Designing a nanobody against a bacterial gamma-glutamylcyclotransferase

The target is a gamma-glutamylcyclotransferase, or possibly one domain of it, from a Verrucomicrobiota bacterium.

Target sequence: MGAADQPLDGCWLACYGTLRRRSLYARTNHTATGRLQFWGYGLVCGRLRWQRAYPALVSEPGLVRVEIYRINDPAAFTWLDAYEGYIPGRPARSLFLRRLTPLHHPRLRVWVYHLNTALKLFGPPGDVPPMAEVREARRWISFG

The binder is a nanobody, which starts as: EVQLVESGGGLVQAGGSLRLSCVASGITSLSYYMAWYRQPPGNERDWVATIIGDSTDYADSVKGRFTVSRDNAKNTLYLQMNSLEPEDTATYYCWDGFDRIWGQGTLVTVSS

Predicted starting complex, target first:
Amino acid sequence: MGAADQPLDGCWLACYGTLRRRSLYARTNHTATGRLQFWGYGLVCGRLRWQRAYPALVSEPGLVRVEIYRINDPAAFTWLDAYEGYIPGRPARSLFLRRLTPLHHPRLRVWVYHLNTALKLFGPPGDVPPMAEVREARRWISFG
Amino acid sequence: EVQLVESGGGLVQAGGSLRLSCVASGITSLSYYMAWYRQPPGNERDWVATIIGDSTDYADSVKGRFTVSRDNAKNTLYLQMNSLEPEDTATYYCWDGFDRIWGQGTLVTVSS
């Protein structure tokens, strides 16, 4: 990120699963879409695991390819939190937790929904699919 | 395919009561992790209540007035809403935390 254009912390959202650009248009109303602006791609440290039928980011060694969005209106978090099952003030009841997280690439701090691993209702998440998405992101990064 | 359909909304006077229902189909039993949300006109969805197994939790604004419950034999989640106030006016949605799906919503209008 260039020094003249470096955004403030808290202005960015990274998406790795059902909130991605194509799914976002298929699954969200225009209000949430109008509040987020696609910026580009990046990598977050961690690993995807399956929580039943959807991927979930956990703090384990690895790299996960993400889409990065500028947050134009923070009211977007009301919808996003509900969609991800994050209940502010009730972390023990939340499916995902929203955390400000440094990216591996580019060097930004972004909001990311992490699996609440303390929530034991479903058992531990299962194996993730092959690391094709991670390998593709690594090839993308080497082009620069 | 799993689908959620809310019903029981309508027009009610302040101080009145309504019971909302959310019927799940495409599954043999209601998800263990269910919730109610509501979207007031011109606003985003707000959390109302969660039921996880037998354990319930409520937003402060509805605690003591609303009760979430389930009937697993009917694959139905309920929201009993008592002592309704005009600020409870919203479209109410049920949410399945297991499959992360939403219903279509049911409109509740509370008149003064």

The site on the target combines a nonpolar patch around L95 and L121 with an acidic E84 and several arginines, including R35, R52, R90 and R93. Every structure and binding outcome here comes from computation, with no experiment behind it. Numbering runs sequentially along each chain rather than by an antibody scheme, and residues belong to the binder unless identified as the target's.

Each step mutates the reference, the best design so far, which is initially the starting nanobody.

Q: What does T50G/F98L, in CDR2 and CDR3, do?

A: It ranks lower and is dropped. In the reference, T50 only grazes target I87, while F98 rests against target R52 and F122. The variant cannot be placed reliably on the target. Losing the aromatic ring or adding a flexible glycine could be responsible.

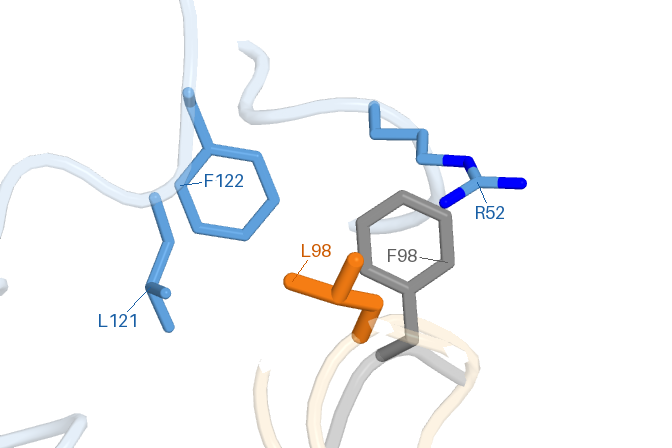
F98L beside target R52, L121 and F122, with the old side chain in gray, the new one in orange and target residues in blue. Only one of the repeated predictions is pictured each time, with dashes for its possible hydrogen bonds; a bond that most other predictions lack is treated as absent in the text.

Q: How does Y33V/R100K, in CDR1 and CDR3, fare?

A: The pair is predicted to diminish binding and is not kept. Y33 hydrogen-bonds to the backbone of target R93 and L95 and lies against target L95, L121 and F122. R100 forms a salt bridge with target E84 and touches target Y54, L95 and F96. The variant has no dependable pose, and this step cannot separate the two mutations.

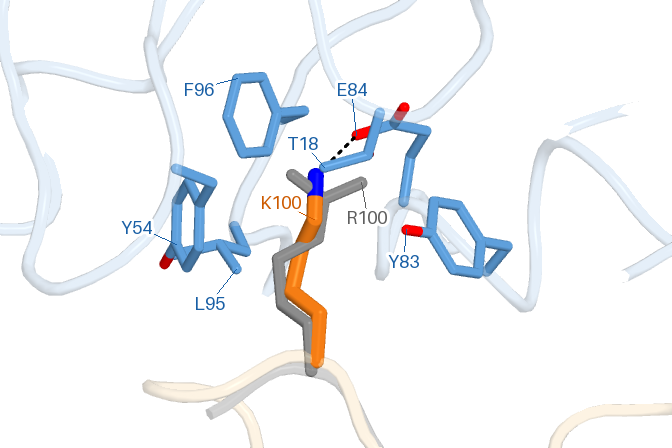
R100K among target T18, Y54, Y83, E84, L95 and F96.

Q: What about Y33F/I52V, in CDR1 and CDR2?

A: It ranks lower, so the reference stays. Phenylalanine lacks the hydroxyl that tyrosine offers the target backbone, and valine shortens a side chain that reaches target L121. Either loss might matter, but the modelled complex is too uncertain to say.

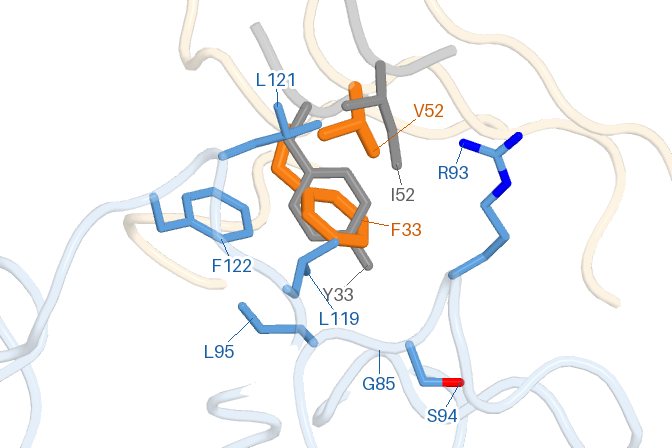
Y33F/I52V near target R93, L95, L119, L121 and F122.

Q: What does Y33V do alone?

A: It is predicted to diminish binding and is discarded. No convincing pose emerges, plausibly because valine can neither make tyrosine's hydrogen bonds nor cover as much of the nonpolar patch. This mutation could therefore account for the result of Y33V/R100K.

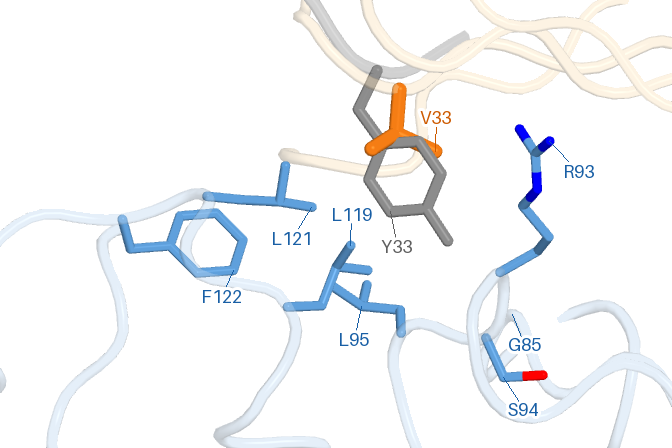
Y33V near target R93, L95, L121 and F122.

Q: How does Y58L, in CDR2, compare?

A: It ranks about level with the reference and is not adopted. Both residues hydrogen-bond to target R90 through their backbone, which probably explains why the side chain can be swapped.

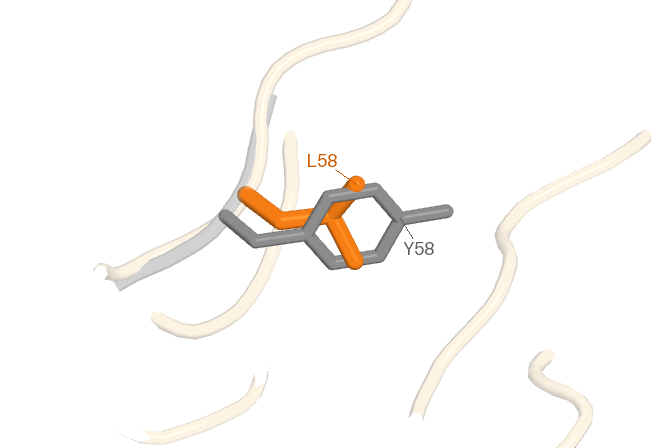
A close view of Y58L.

Q: What comes of Y33L/S55M, in CDR1 and CDR2?

A: The design ranks lower and is set aside. Leucine removes the ring and hydroxyl of Y33, while methionine replaces a serine that hydrogen-bonds to target R93. Both trade a polar group for a nonpolar one, but without a trustworthy pose neither can be singled out.

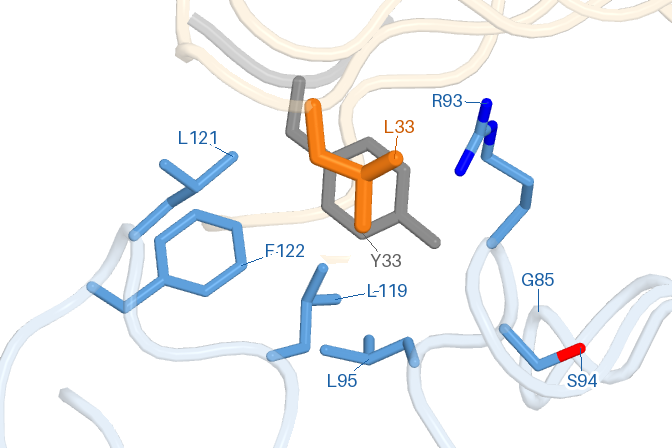
Y33L beside target R93, L95, L119 and L121.

Q: And Y33D/Y58R?

A: This combination is predicted to diminish binding, leaving the starting design as the reference. Aspartate would put a charge where tyrosine meets the nonpolar patch, and arginine would add positive charge near target R90. These are only possibilities, since the variant's placement is uncertain.

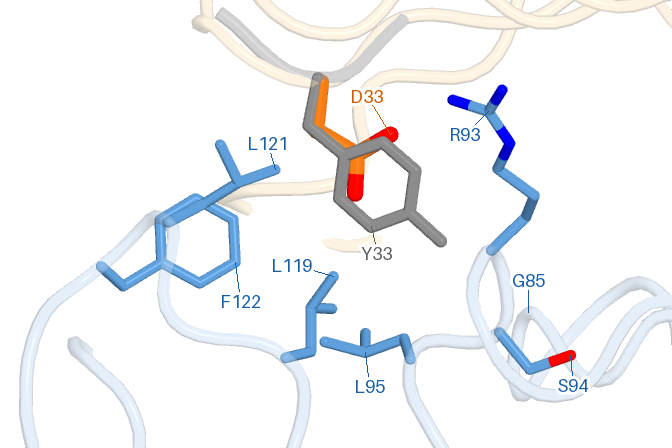
Y33D laid onto the earlier design's pose, near target R93, L95, L121 and F122.

Q: What happens with D99L, in CDR3?

A: It ranks higher and becomes the reference. The salt bridge from D99 to target R52 disappears, and leucine merely brushes target A53. However, the G97 backbone gains a hydrogen bond to target Y54, and R100 gains one to target T18. The benefit may come from how the loop settles once the aspartate is gone.

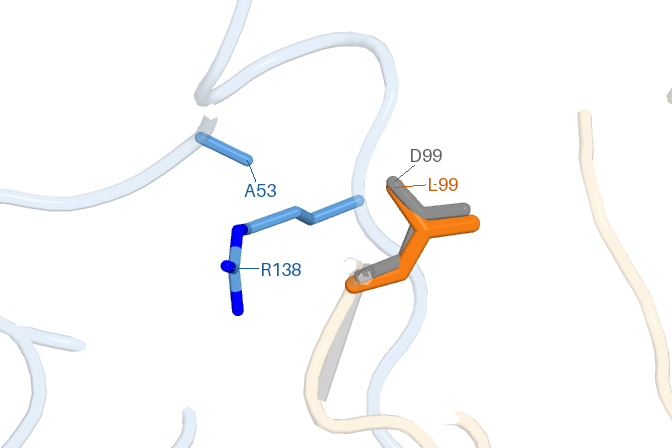
D99L near target A53 and R138, with the old binder laid onto the new pose.

Q: What does R100K, in CDR3, do on this reference?

A: It is predicted to boost binding and is carried forward. Lysine keeps the salt bridge to target E84 and the packing against target Y54 and L95. It gives up the bond to target T18 and the contact with target F96, and now lies along target Y83 and E84. Its smaller charged tip may fit here more easily. A mutation first seen in a lower-ranking pair can thus help in another setting.

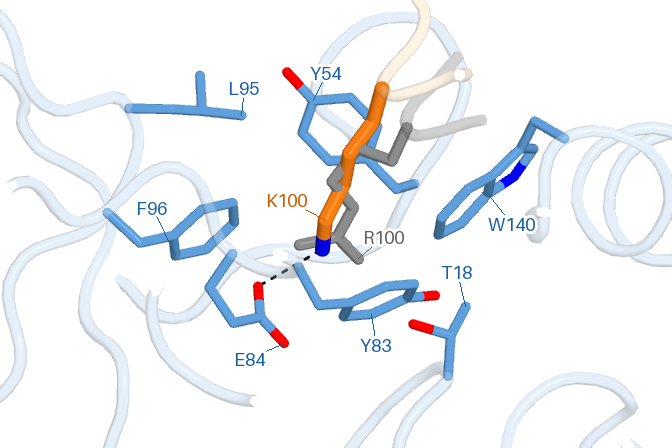
R100K surrounded by target T18, Y54, Y83, E84, L95 and F96.

Q: How does D57N, in CDR2, turn out?

A: It ranks lower, and D57 stays. Aspartate forms salt bridges with target R90 and R93, whereas the similarly sized but neutral asparagine holds no lasting contact. The binder shifts, with Y32 bonding to target R93 and Y33 meeting target G85 and S94. Meanwhile, framework residues Y37, E44 and W47 lose their packing against target A82, T78 and I87, respectively. The negative charge appears to anchor the pose.

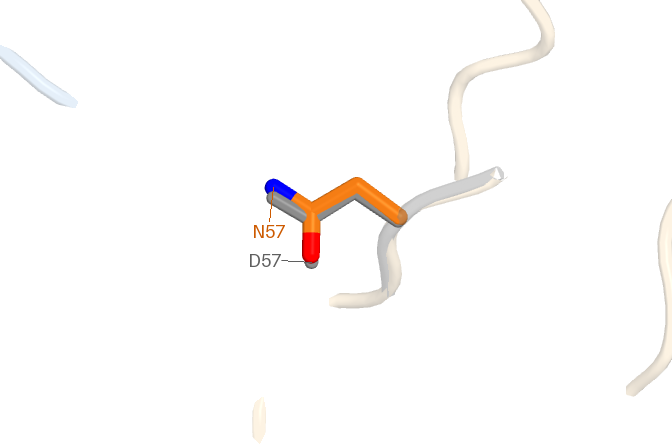
D57N, with the old binder superimposed on the new pose.

Q: What is the effect of Y33P/Y58H, in CDR1 and CDR2?

A: The pair ranks far higher, and both mutations join the reference. Proline retains contact with target L95 and L119 but gives up tyrosine's bonds to the target backbone and its contact with target F122. H58 keeps the backbone bond to target R90. New hydrogen bonds link Y32 to target Q51 and W95 to the backbone of target Y83, while I52 leaves target L121 and F98 leaves target F122. Proline's compact, rigid ring may help its neighbors settle, though a contribution from histidine cannot be excluded.

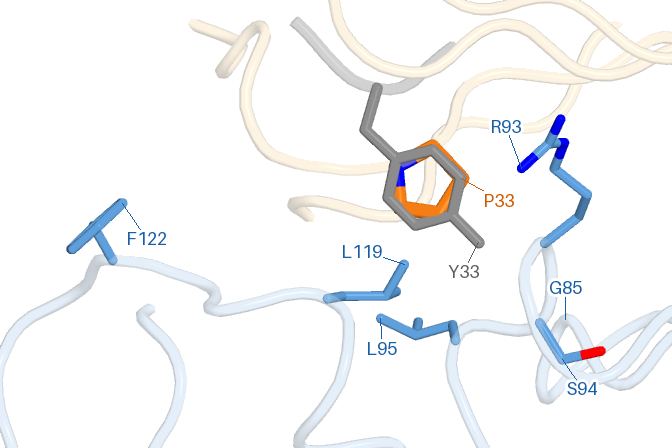
Y33P beside target R93, L95, L119 and F122.

Q: Where does P33L, in CDR1, leave the design?

A: It ranks far lower, so proline remains. Leucine still touches target L95 but meets target L121 instead of L119, and Y32 loses its bond to target Q51. Since H58 is still present, histidine evidently cannot sustain the gain with just any nonpolar residue at position 33.

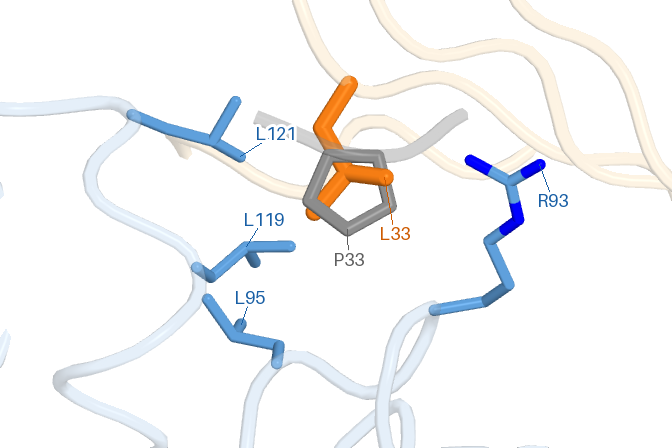
P33L among target R93, L95, L119 and L121.

Q: And P33V?

A: It is predicted to diminish binding greatly and is rejected. Valine contacts target L121 in place of L95 and L119, and the bond from Y32 to target Q51 again disappears. Valine is close to proline in size, which suggests that proline's shape and backbone constraint matter beyond its small volume.

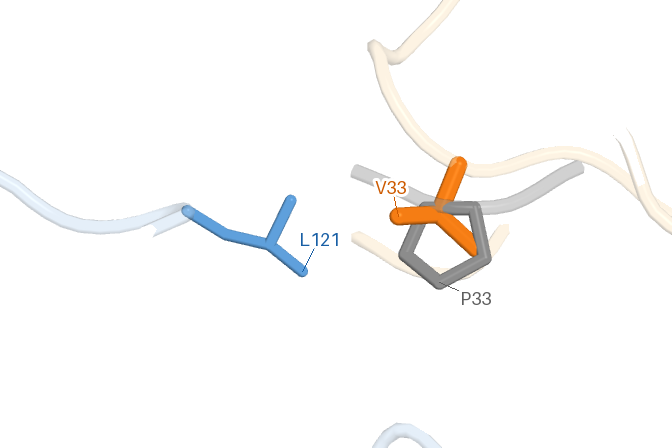
P33V near target L121, with the old binder laid onto the new pose.

Q: What does W95K, in CDR3, do?

A: The variant ranks far lower, and tryptophan is retained. W95 lies against target G85 and L95 and hydrogen-bonds to the backbone of target Y83. With lysine, no reliable pose is found. A flexible, charged chain is probably a poor substitute for a broad ring that both packs and donates a hydrogen bond.

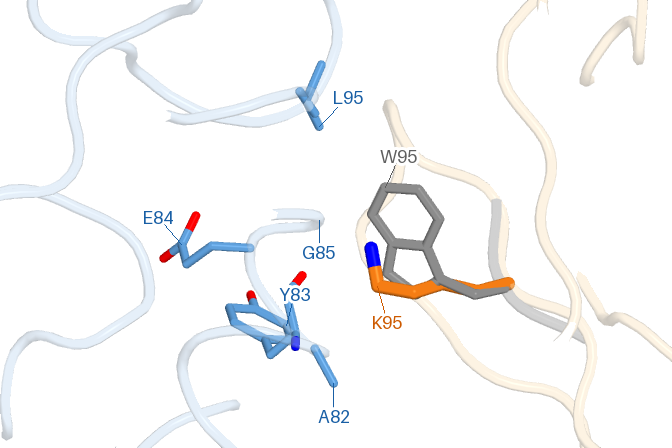
W95K laid onto the earlier design's pose, beside target A82, Y83, E84, G85 and L95.

Q: How does S31A, in CDR1, fare?

A: Predicted binding is essentially unchanged, and serine stays. Either residue only skims target L121, so the hydroxyl seems to contribute little.

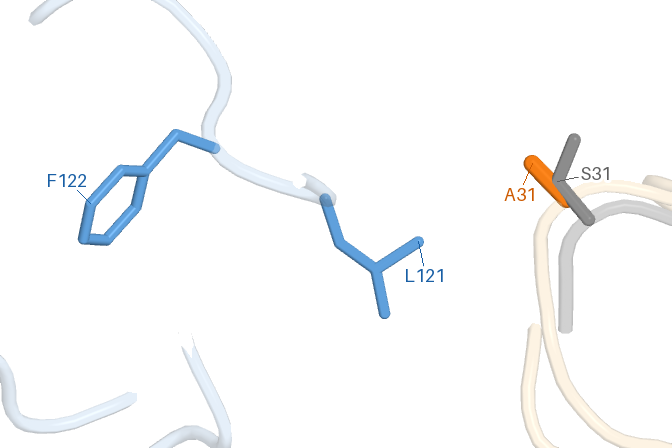
S31A near target L121 and F122.

Q: What about L99F, in CDR3?

A: It ranks about the same, so the reference keeps leucine. L99 lightly touches target A53 and Y54. Phenylalanine sits more firmly against target A53, and S31 gains packing against target L121 and F122. These added contacts bring no clear advantage, and the structure does not show why.

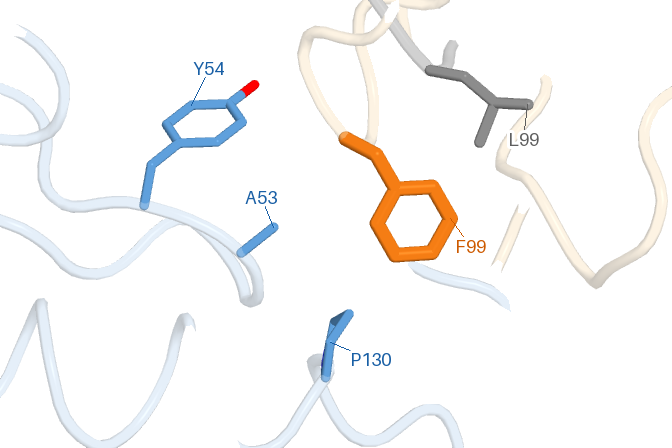
L99F beside target A53, Y54 and P130.

Q: What happens with Y32P, in CDR1?

A: It is predicted to diminish binding sharply and is not kept. Y32 hydrogen-bonds to target Q51 and rests on target L95 and L121, whereas proline makes no consistent contact. Neighboring P33 moves from target L95 toward L121, and F98 regains target F122. Loss of the tyrosine and a distorted loop may both contribute.

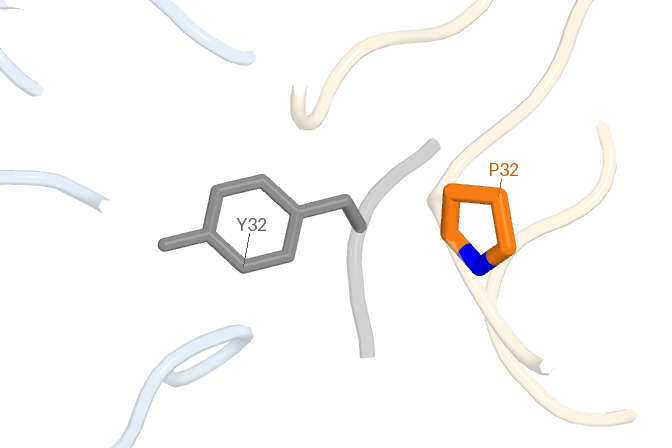
Y32P, with the old binder superimposed on the new pose.

The best design overall carries Y33P/Y58H/D99L/R100K. It ranks far higher than the start, and its interface is predicted with confidence.

Final sequence: EVQLVESGGGLVQAGGSLRLSCVASGITSLSYPMAWYRQPPGNERDWVATIIGDSTDHADSVKGRFTVSRDNAKNTLYLQMNSLEPEDTATYYCWDGFLKIWGQGTLVTVSS

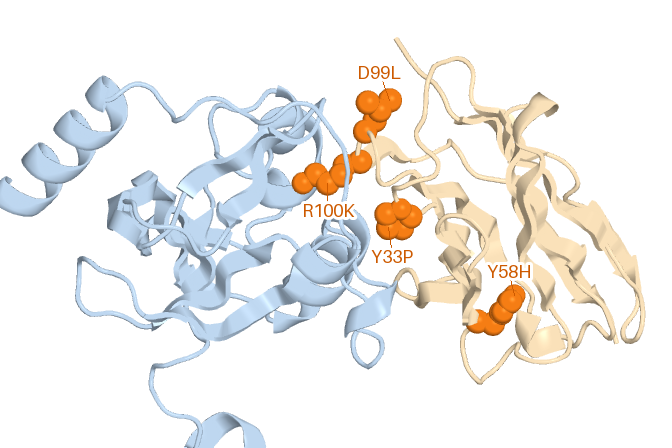
The final complex, with the target in pale blue, the binder in pale orange and side chains that differ from the start as orange spheres.

The predictions favor a binder that covers target L95 with Y32, P33 and W95. Positions 32 and 95 appear to need aromatic side chains that also form hydrogen bonds, to target Q51 and the backbone of target Y83. At position 33, proline is strongly favored over leucine or valine, though it is only tested alongside H58.

Around that patch, the predictions favor complementary charges: aspartate at 57 for target R90 and R93, and lysine over arginine at 100 for target E84. In the model, S55 and D60 also engage those target arginines, E44 pairs with target R35, F98 rests on target R52, and framework residues Y37, W47 and W102 add packing, although none of these is tested alone. At 99, leucine is preferred to aspartate, and phenylalanine does about as well. Position 31 tolerates alanine, and position 58, which bonds through its backbone, tolerates leucine in the starting design.

The mutations to avoid, by these predictions, are neutralizing D57, putting proline at 32 or lysine at 95, and treating position 33 as a place for any nonpolar side chain.